The target is the HTH HARE-type domain of the probable DNA-directed RNA polymerase subunit delta from Bacillus cereus.

Target sequence: CSMIEVVHSVLGDKKQATTFNELVQEIAQVLGLSQEQVNAKIAQFYTDLNIDGRFINLGENRWGLRSW

Starting antibody Fv, numbered sequentially along each chain: VH: EVQLLESGGGLVQPGGSLRLSCAASGFTISDDIMSWVRQAPGKGLEWVSSIFVFYDVSYYADSVKGRFTISRDNSKNTLYLQMNSLRAEDTAVYYCARLMGGPSGDGDNDGVWGQGTTVTVSS VL: QAVLTQPASLSASPGASASLTCTLRSGISVGDYTIYWYQQKPGSPPQYLLRYKSDSSKQQGSGVPSRFSGSKDASANAGILLISGLQSEDEADYYCMIILDISYVFGGGTKLTVL

Predicted structure:
Amino acid sequence: CSMIEVVHSVLGDKKQATTFNELVQEIAQVLGLSQEQVNAKIAQFYTDLNIDGRFINLGENRWGLRSW
Amino acid sequence: EVQLLESGGGLVQPGGSLRLSCAASGFTISDDIMSWVRQAPGKGLEWVSSIFVFYDVSYYADSVKGRFTISRDNSKNTLYLQMNSLRAEDTAVYYCARLMGGPSGDGDNDGVWGQGTTVTVSS
Amino acid sequence: QAVLTQPASLSASPGASASLTCTLRSGISVGDYTIYWYQQKPGSPPQYLLRYKSDSSKQQGSGVPSRFSGSKDASANAGILLISGLQSEDEADYYCMIILDISYVFGGGTKLTVL
């Protein structure tokens, strides 16, 4: 399960705008990632989130699903 | 309008130090990944360092690890590159950049580059 | 082996098309990466053109003409920048870039000559 798919699931469950920091924490918890592993992947993940049409930045780095 | 303006370049002897600055306007760097990229005379682009400002996580090219430190001052919306133990091969134009673009939804999510500041390391 | 390989130069006629390639080394697949493209004219900083991961995940830079487009050739393991309807102002150096784990990696650049 990829980081971007975990975020899709998390936002679907929460049904509210969620900060990038909270999303990263949820991903780390779901995938069992250490902080070092998170740091190695976070730039790529941020890039993927920005280009994926399912997600929208709602300001102040809070994210939601565009389908809402 | 999104702009990046570098400063702090100059002539320095090998082993010396310089600190580069990059003042950002039109967006808040605390929400972005910011980078330094250099270009030696007549050569291509070489990534130097990036910082994911929100997380304070920094990344460095192998060629500069241990000698260069990327940092920022969020209150001044400014990015820095501290360069120590400079070598002749560090001679380049140094660009500040938002390489990947910013978050969508504010009408400007392009990558953006500054005009560059020149560092010359020479005896 | 370099992570990204671009031909050093390419020539094409005004009005024709140029296809600039950015080939990833063996062991990494072009399908997994967003390919970023930048244009640089002599004496100027680079300028962002576009990024391409797939037809559903791409973004054109503001003010970049629609004759610039991105694609991929999976059989060649390469990203492609297509410039159609070439104009003299398209003469420039073109760089591709990917994010490989924690590293931001540029290709060596292609000098495009329009003649």
């Amino acid at each position: 399960c990829s980081m971007i798919e975990v975020v899709h699931s998390v936002l679907g469950d929460k049904k509210q705008a969620t900060t990038f920091n909270e999303l990263v924490q949820e991903i780390a918890q779901v995938l069992g990632l250490s902080q070092e592993q998170v740091n190695a992947k976070i730039a790529q993940f941020y890039t993927d989130l920005n280009i994926d049409g399912r997600f929208i930045n709602l300001g102040e780095n809070r994210w939601g699903l565009r389908s809402w | 309008e999104v702009q990046l303006l570098e400063s702090g370049g100059g002539l320095v002897q090998p082993g010396g130090s310089l600190r580069l600055s990059c003042a950002a306007s039109g967006f808040t760097i605390s929400d972005d990944i910011m980078s330094w990229v250099r270009q030696a005379p007549g050569k291509g682009l070489e990534w130097v360092s990036s910082i994911f400002v929100f997380y304070d996580v920094s990344y460095y090219a192998d060629s500069v690890k241990g000698r260069f430190t990327i940092s920022r001052d969020n209150s001044k919306n400014t990015l820095y590159l501290q360069m120590n133990s400079l070598r002749a091969e560090d001679t380049a134009v140094y660009y500040c950049a938002r390489l990947m673009g910013g978050p969508s939804g504010d009408g400007d999510n392009d990558g953006v580059w500054g005009q560059g500041t020149t560092v010359t390391v020479s005896s | 082996q370099a992570v990204l390989t671009q031909p050093a130069s390419l020539s094409a006629s005004p009005g024709a098309s140029a296809s600039l390639t950015c080939t990833l080394r063996s062991g990494i697949s072009v399908g997994d990466y967003t390919i970023y493209w930048y244009q640089q004219k002599p004496g100027s900083p680079p300028q962002y053109l576009l990024r391409y991961k797939s037809d559903s995940s791409k973004q054109q830079g503001s003010g970049v003409p629609s004759r610039f487009s991105g694609s991929k050739d999976a059989s060649a393991n390469a990203g492609i920048l297509l410039i159609s309807g070439l104009q003299s102002e398209d003469e420039a150096d073109y760089y591709c870039m990917i994010i490989l784990d924690i590293s931001y990696v540029f290709g060596g650049g292609t000098k495009l000559t329009v003649l």

All structures and outcomes here come from computational prediction, not from laboratory measurement.

## Mutant 1: CDR-H2

Changing heavy-chain Phe54 to Thr and Tyr55 to Thr is predicted to diminish binding relative to the starting design, our first template. There, both rings rest against target Asn21, while Tyr55 also hydrogen-bonds to it and touches target Phe20 and Ile42. Threonine is probably too short to cover this surface, although the mutant has no reliable modelled pose to confirm that. The template stays.

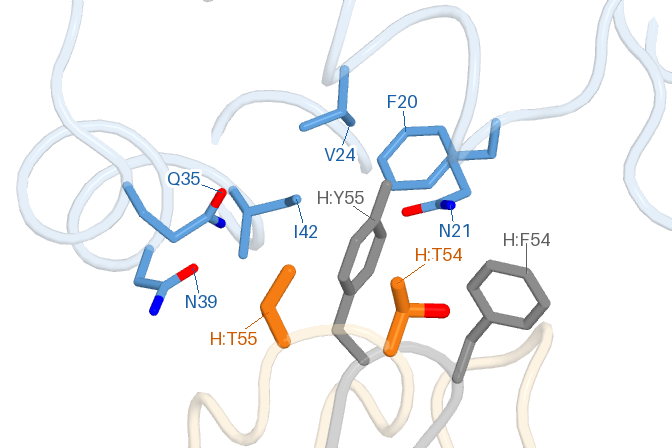
Heavy-chain Phe54 to Thr and Tyr55 to Thr near target Phe20, Asn21 and Ile42, with old side chains gray, new ones orange and target residues blue. In every panel, a dashed line is a polar contact in that particular model; the text follows the consensus of the predictions, so the two can differ.

## Mutant 2: CDR-H3 and CDR-L2

Heavy-chain Met100 to Ala with light-chain Ser57 to Arg is predicted to boost binding. Alanine keeps methionine's contact with target Thr47. Arginine keeps serine's contact with target Ile51 and adds a salt bridge to target Asp52, which plausibly outweighs the nearby positive charge of target Arg54. Neither change is tested alone, and both enter the template.

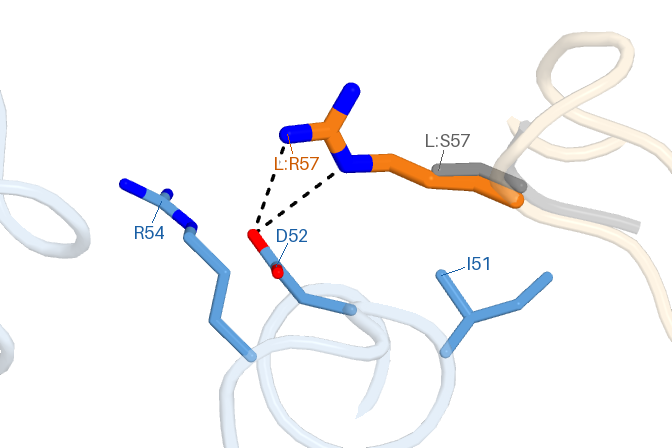
Light-chain Ser57 to Arg beside target Ile51, Asp52 and Arg54.

## Mutant 3: CDR-H3 and CDR-L1

This mutant pairs heavy-chain Ser104 to Gly with light-chain Thr34 to Ile, and the prediction is a boost in binding. Position 104 hydrogen-bonds to target Asn50 through its backbone both before and after, so that contact needs no side chain. Thr34 only grazes target Asp48 and Ile51, whereas Ile34 sits against target Thr47 and Ile51. A larger hydrophobic group seems to suit this helix face. Both changes are kept.

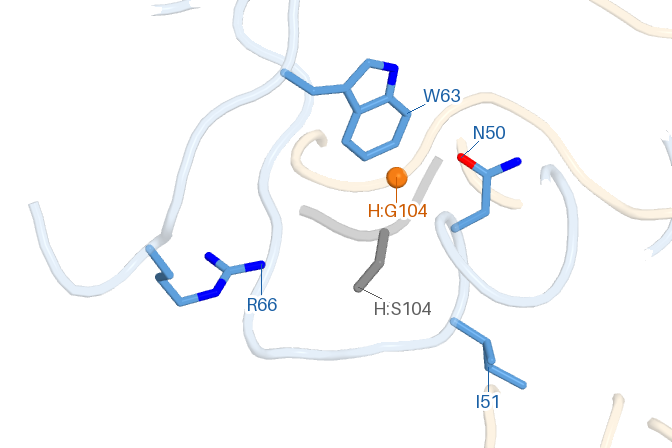
Heavy-chain Ser104 to Gly with target Asn50, Ile51, Trp63 and Arg66.

## Mutant 4: CDR-H2, CDR-H3 and CDR-L3

Heavy-chain Phe52 to Leu and Asp108 to Ser, plus light-chain Leu100 to Asp, leave predicted binding essentially unchanged. Phe52 lies against target Phe20, Ile42 and Tyr46; leucine keeps Ile42 and trades the aromatic partners for Ala43. Position 108 has no lasting target contact either way, and light-chain position 100 loses only a glancing touch on target Gln44. Gains and losses may simply balance, and the template is retained.

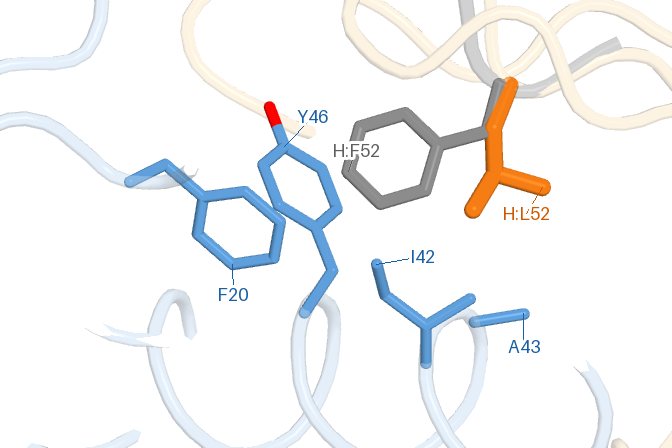
Heavy-chain Phe52 to Leu among target Phe20, Ile42, Ala43 and Tyr46.

## Mutant 5: CDR-H2 and CDR-H3

Combining heavy-chain Phe52 to Ile and Gly104 to Ser is predicted to diminish binding. The antibody shifts on the target. Ile52 meets target Ala43 and Tyr46 but misses Phe20 and Ile42, while Ser104 gives up the backbone hydrogen bond to target Asn50 and merely brushes Ile56 and Asn57. Serine made such a bond in earlier templates, so its loss may reflect the combination. Neither change is kept.

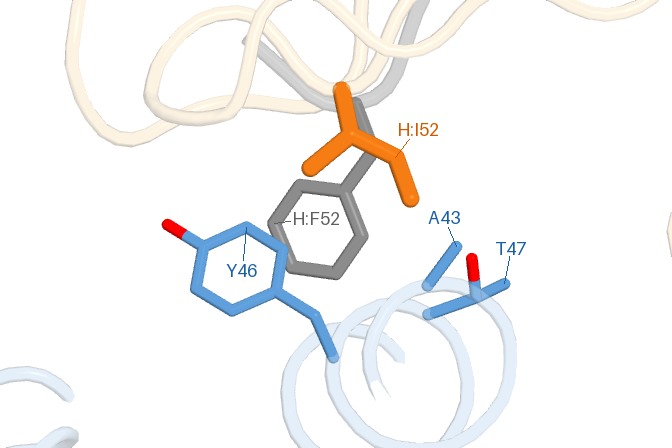
Heavy-chain Phe52 to Ile near target Ala43, Tyr46 and Thr47, with the old binder laid onto the new pose.

## Mutant 6: CDR-H2 and CDR-H3

With heavy-chain Phe52 to Leu and Pro103 to Ser, binding is predicted to diminish sharply. No dependable pose emerges. In the template, Phe52 covers the hydrophobic patch around target Ile42, and Pro103 leans on target Asn57. Since Leu52 is tolerated in mutant 4, suspicion falls on losing the proline, whose ring may hold CDR-H3 in shape, but this pairing cannot prove it. The template stands.

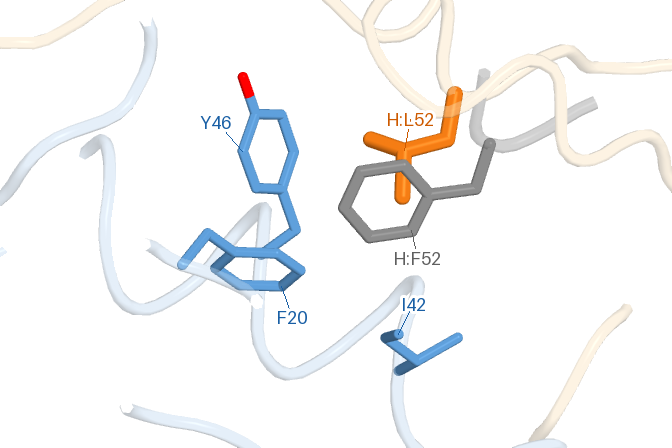
Heavy-chain Phe52 to Leu with target Phe20, Ile42 and Tyr46.

## Mutant 7: CDR-H2 and CDR-H3

Heavy-chain Tyr55 to Ala and Gly105 to Asp are together predicted to diminish binding greatly. In this template Tyr55 contacts target Asn21, Val24, Val38 and Ile42 and hydrogen-bonds to Gln35, a reach alanine cannot match. Gly105 skims target Ile56 and Asn57, where aspartate would add bulk and charge. Either could be responsible, as the mutant cannot be placed with confidence. Both are discarded.

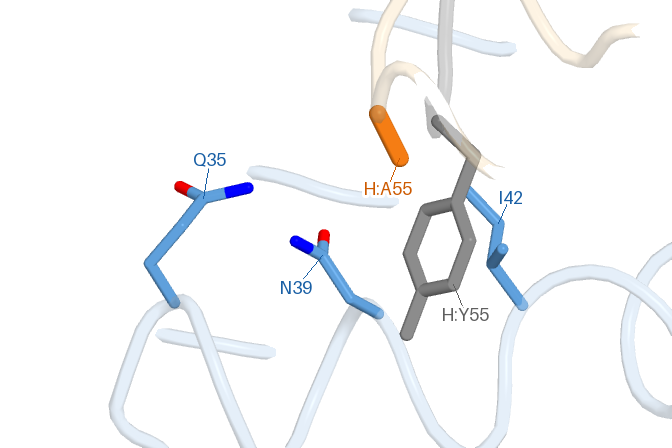
Heavy-chain Tyr55 to Ala near target Gln35, Asn39 and Ile42, with the old binder superimposed on the new pose.

## Mutant 8: CDR-L1 and light-chain framework

Light-chain Ile34 to Asp and Arg51 to Val are predicted to diminish binding. Both positions still touch target Ile51, but Asp34 loses the contact with target Thr47 and puts a negative charge beside target Asp48. Removing the arginine also takes a positive charge away from this acidic region, so poorer electrostatics is a reasonable explanation. The template is unchanged.

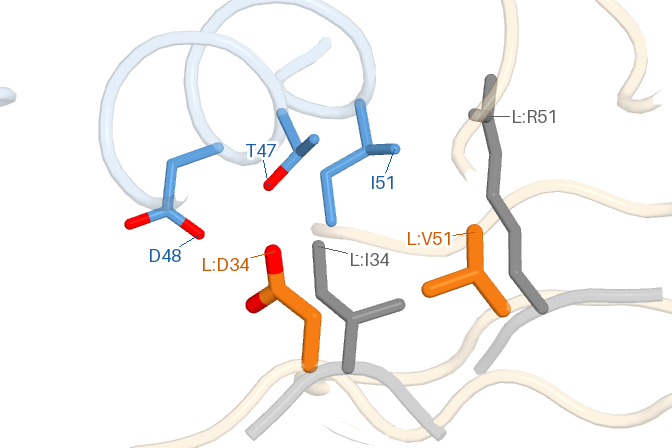
Light-chain Ile34 to Asp and Arg51 to Val facing target Thr47, Asp48 and Ile51.

## Mutant 9: CDR-H2, CDR-H3 and CDR-L3

Here heavy-chain Val53 to Trp and Asp106 to Pro join light-chain Ile102 to Ser, and the set is predicted to boost binding slightly. Val53 has no stable target contact, whereas tryptophan reaches target Phe20, Tyr46 and Asn61 and hydrogen-bonds to Tyr46. Position 106 stays off the interface. Ser102 replaces packing against target Ala40 with a hydrogen bond between their backbones.

Meanwhile, heavy-chain Tyr55 loses its hold on target Val24 and Gln35, which may be why the gain is small. All three changes go into the template.

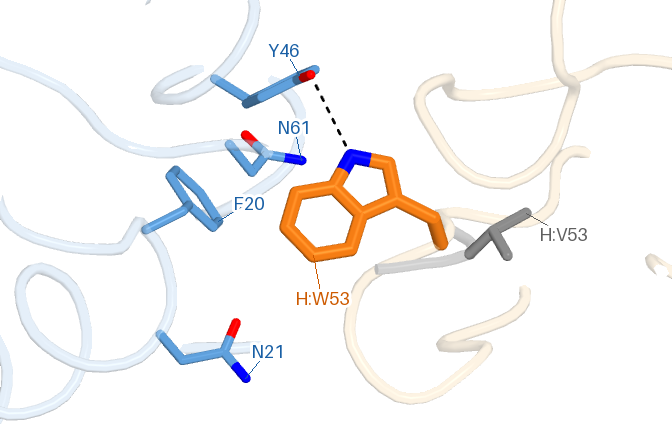
Heavy-chain Val53 to Trp with target Phe20, Asn21, Tyr46 and Asn61.

## Mutant 10: CDR-H2 and CDR-L3

Predicted binding holds about level after heavy-chain Phe52 to Ile and light-chain Leu100 to Asp. Phe52 now touches target Phe20, Ile42, Ala43 and Tyr46, of which isoleucine keeps only Ile42. Neighbouring rings may compensate, as heavy-chain Phe54 picks up target Ile42 and heavy-chain Tyr55 picks up target Val24 and Gln35. Asp100 hardly reaches target Gln44. The changes are not adopted.

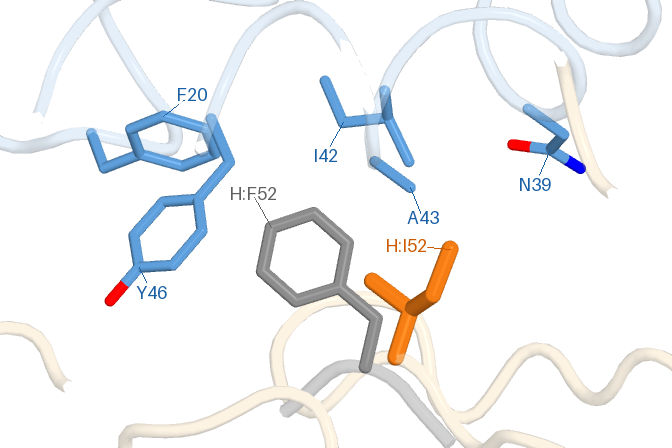
Heavy-chain Phe52 to Ile among target Phe20, Ile42, Ala43 and Tyr46.

## Mutant 11: CDR-L1 and CDR-L3

Light-chain Tyr36 to Leu, Ile99 to Gln and Asp101 to Tyr are predicted to diminish binding. Leu36 loses a faint contact with target Thr47. Gln99 stays against target Gln44 and Thr47 and adds hydrogen bonds to Thr47 and the Ala43 backbone. Tyr101 exchanges a salt bridge with target Lys41 for a backbone hydrogen bond to target Gln44.

The bridge from light-chain Lys53 to target Asp48 also disappears. The new hydrogen bonds apparently do not repay the lost charge pairs, and the template stays.

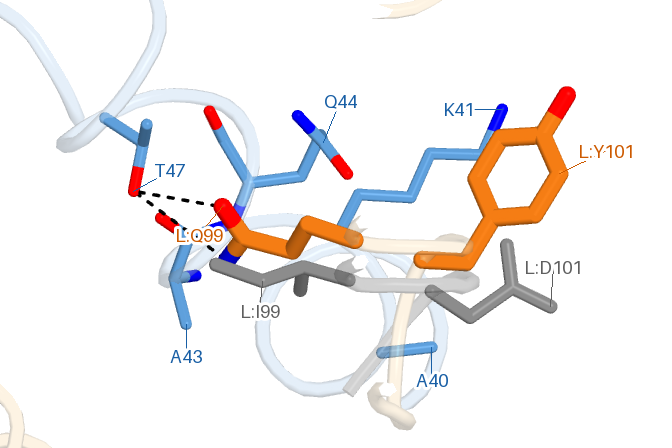
Light-chain Ile99 to Gln and Asp101 to Tyr along target Lys41, Ala43, Gln44 and Thr47.

## Mutant 12: CDR-H2 and CDR-L2

For heavy-chain Phe52 to Val with light-chain Lys53 to Asn, the prediction is severely diminished binding. There is no trustworthy pose, so any explanation rests on the template. Valine offers less surface than phenylalanine to the patch around target Ile42, and neutral asparagine cannot reproduce lysine's salt bridge to target Asp48. Weakening both regions together may be too much. Neither change is carried forward.

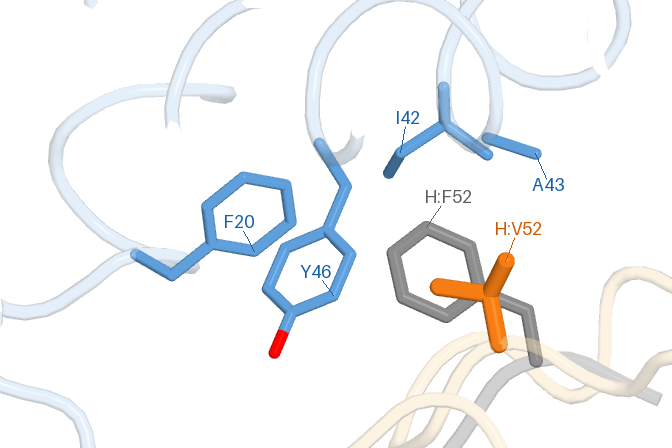
Heavy-chain Phe52 to Val with target Phe20, Ile42, Ala43 and Tyr46.

## Mutant 13: CDR-H3 and CDR-L3

Heavy-chain Pro103 to Gln plus light-chain Ser102 to Trp is predicted to diminish binding by a wide margin. Proline rests on target Asn57 and Trp63; in a shifted pose, glutamine instead hydrogen-bonds to the target backbone at Leu49, Asn50, Asp52 and Phe55. Trp102 loses the backbone bond to target Ala40 and only grazes Ala43. A looser CDR-H3, a bulkier CDR-L3, or both may displace the antibody. The template is kept.

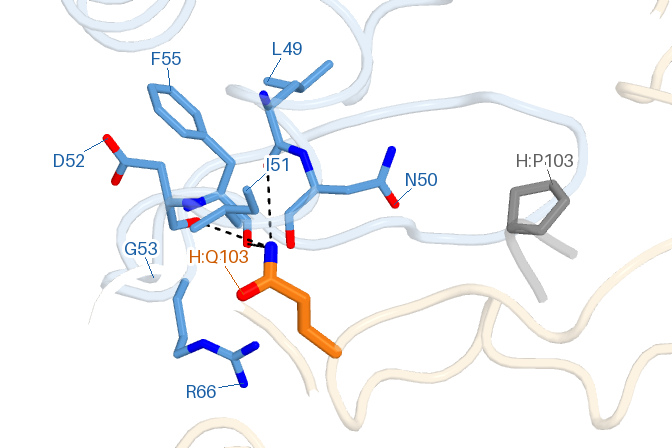
Heavy-chain Pro103 to Gln near target Leu49, Asn50, Asp52 and Phe55, with the old binder overlaid on the new pose.

## Mutant 14: CDR-H2 and CDR-L1

Changing heavy-chain Phe52 to Leu and light-chain Ile34 to Thr is predicted to diminish binding. Leucine keeps target Ile42 and Ala43 but loses Phe20 and Tyr46, and heavy-chain Trp53 loses its hydrogen bond to Tyr46. Where Ile34 spans target Thr47, Asp48 and Ile51, threonine touches only Ile51. This fits the preference for isoleucine suggested by mutants 3 and 8, though none isolates it. Both changes are dropped.

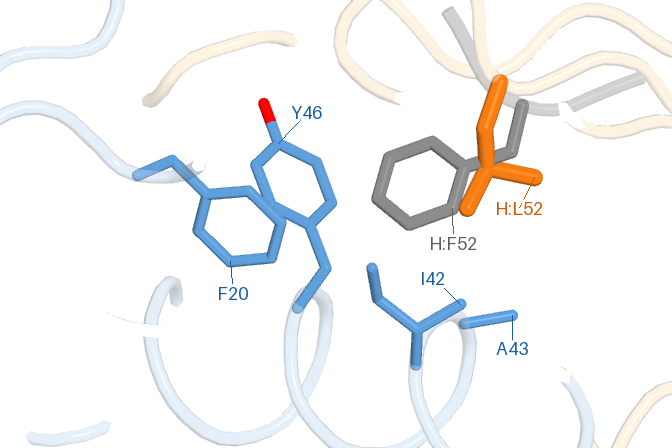
Heavy-chain Phe52 to Leu beside target Phe20, Ile42, Ala43 and Tyr46.

## What the predictions favor

The best design is mutant 9, which includes the changes from mutants 2 and 3. It is predicted to bind far better than the start, with moderate confidence in the modelled interface.

Final sequence: VH: EVQLLESGGGLVQPGGSLRLSCAASGFTISDDIMSWVRQAPGKGLEWVSSIFWFYDVSYYADSVKGRFTISRDNSKNTLYLQMNSLRAEDTAVYYCARLAGGPGGPGDNDGVWGQGTTVTVSS VL: QAVLTQPASLSASPGASASLTCTLRSGISVGDYIIYWYQQKPGSPPQYLLRYKSDSRKQQGSGVPSRFSGSKDASANAGILLISGLQSEDEADYYCMIILDSSYVFGGGTKLTVL

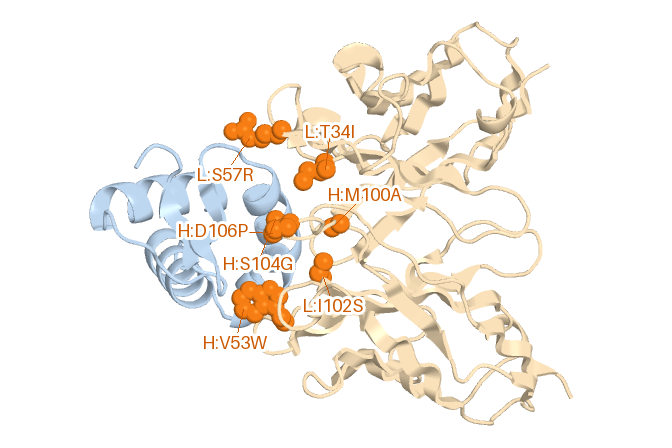
The whole final complex, with the target pale blue, the binder pale orange and side chains that differ from the start as orange spheres.

The predictions favor large hydrophobic side chains at heavy-chain positions 52 to 54, covering target Phe20, Ile42 and Tyr46. Position 52 sometimes tolerates leucine or isoleucine, but no mutant replacing its phenylalanine comes out ahead. Heavy-chain Tyr55 seems worth keeping, although it is not among the final design's main contacts. In CDR-H3, the favored residues are Pro103, against target Asn57 and Trp63, and Gly104.

On the light chain, the predictions favor isoleucine at positions 34 and 99, along the target helix bearing Gln44, Thr47 and Ile51, and a small residue at 102. Complementary charges surround them: light-chain Lys53, Arg57 and Asp101 pair with target Asp48, Asp52 and Lys41, respectively.

Because the changes come in groups, these preferences remain inferences. They argue against trimming the CDR-H2 rings to small residues, replacing heavy-chain Pro103, placing an acid beside target Asp48, or giving up salt bridges for extra hydrogen bonds.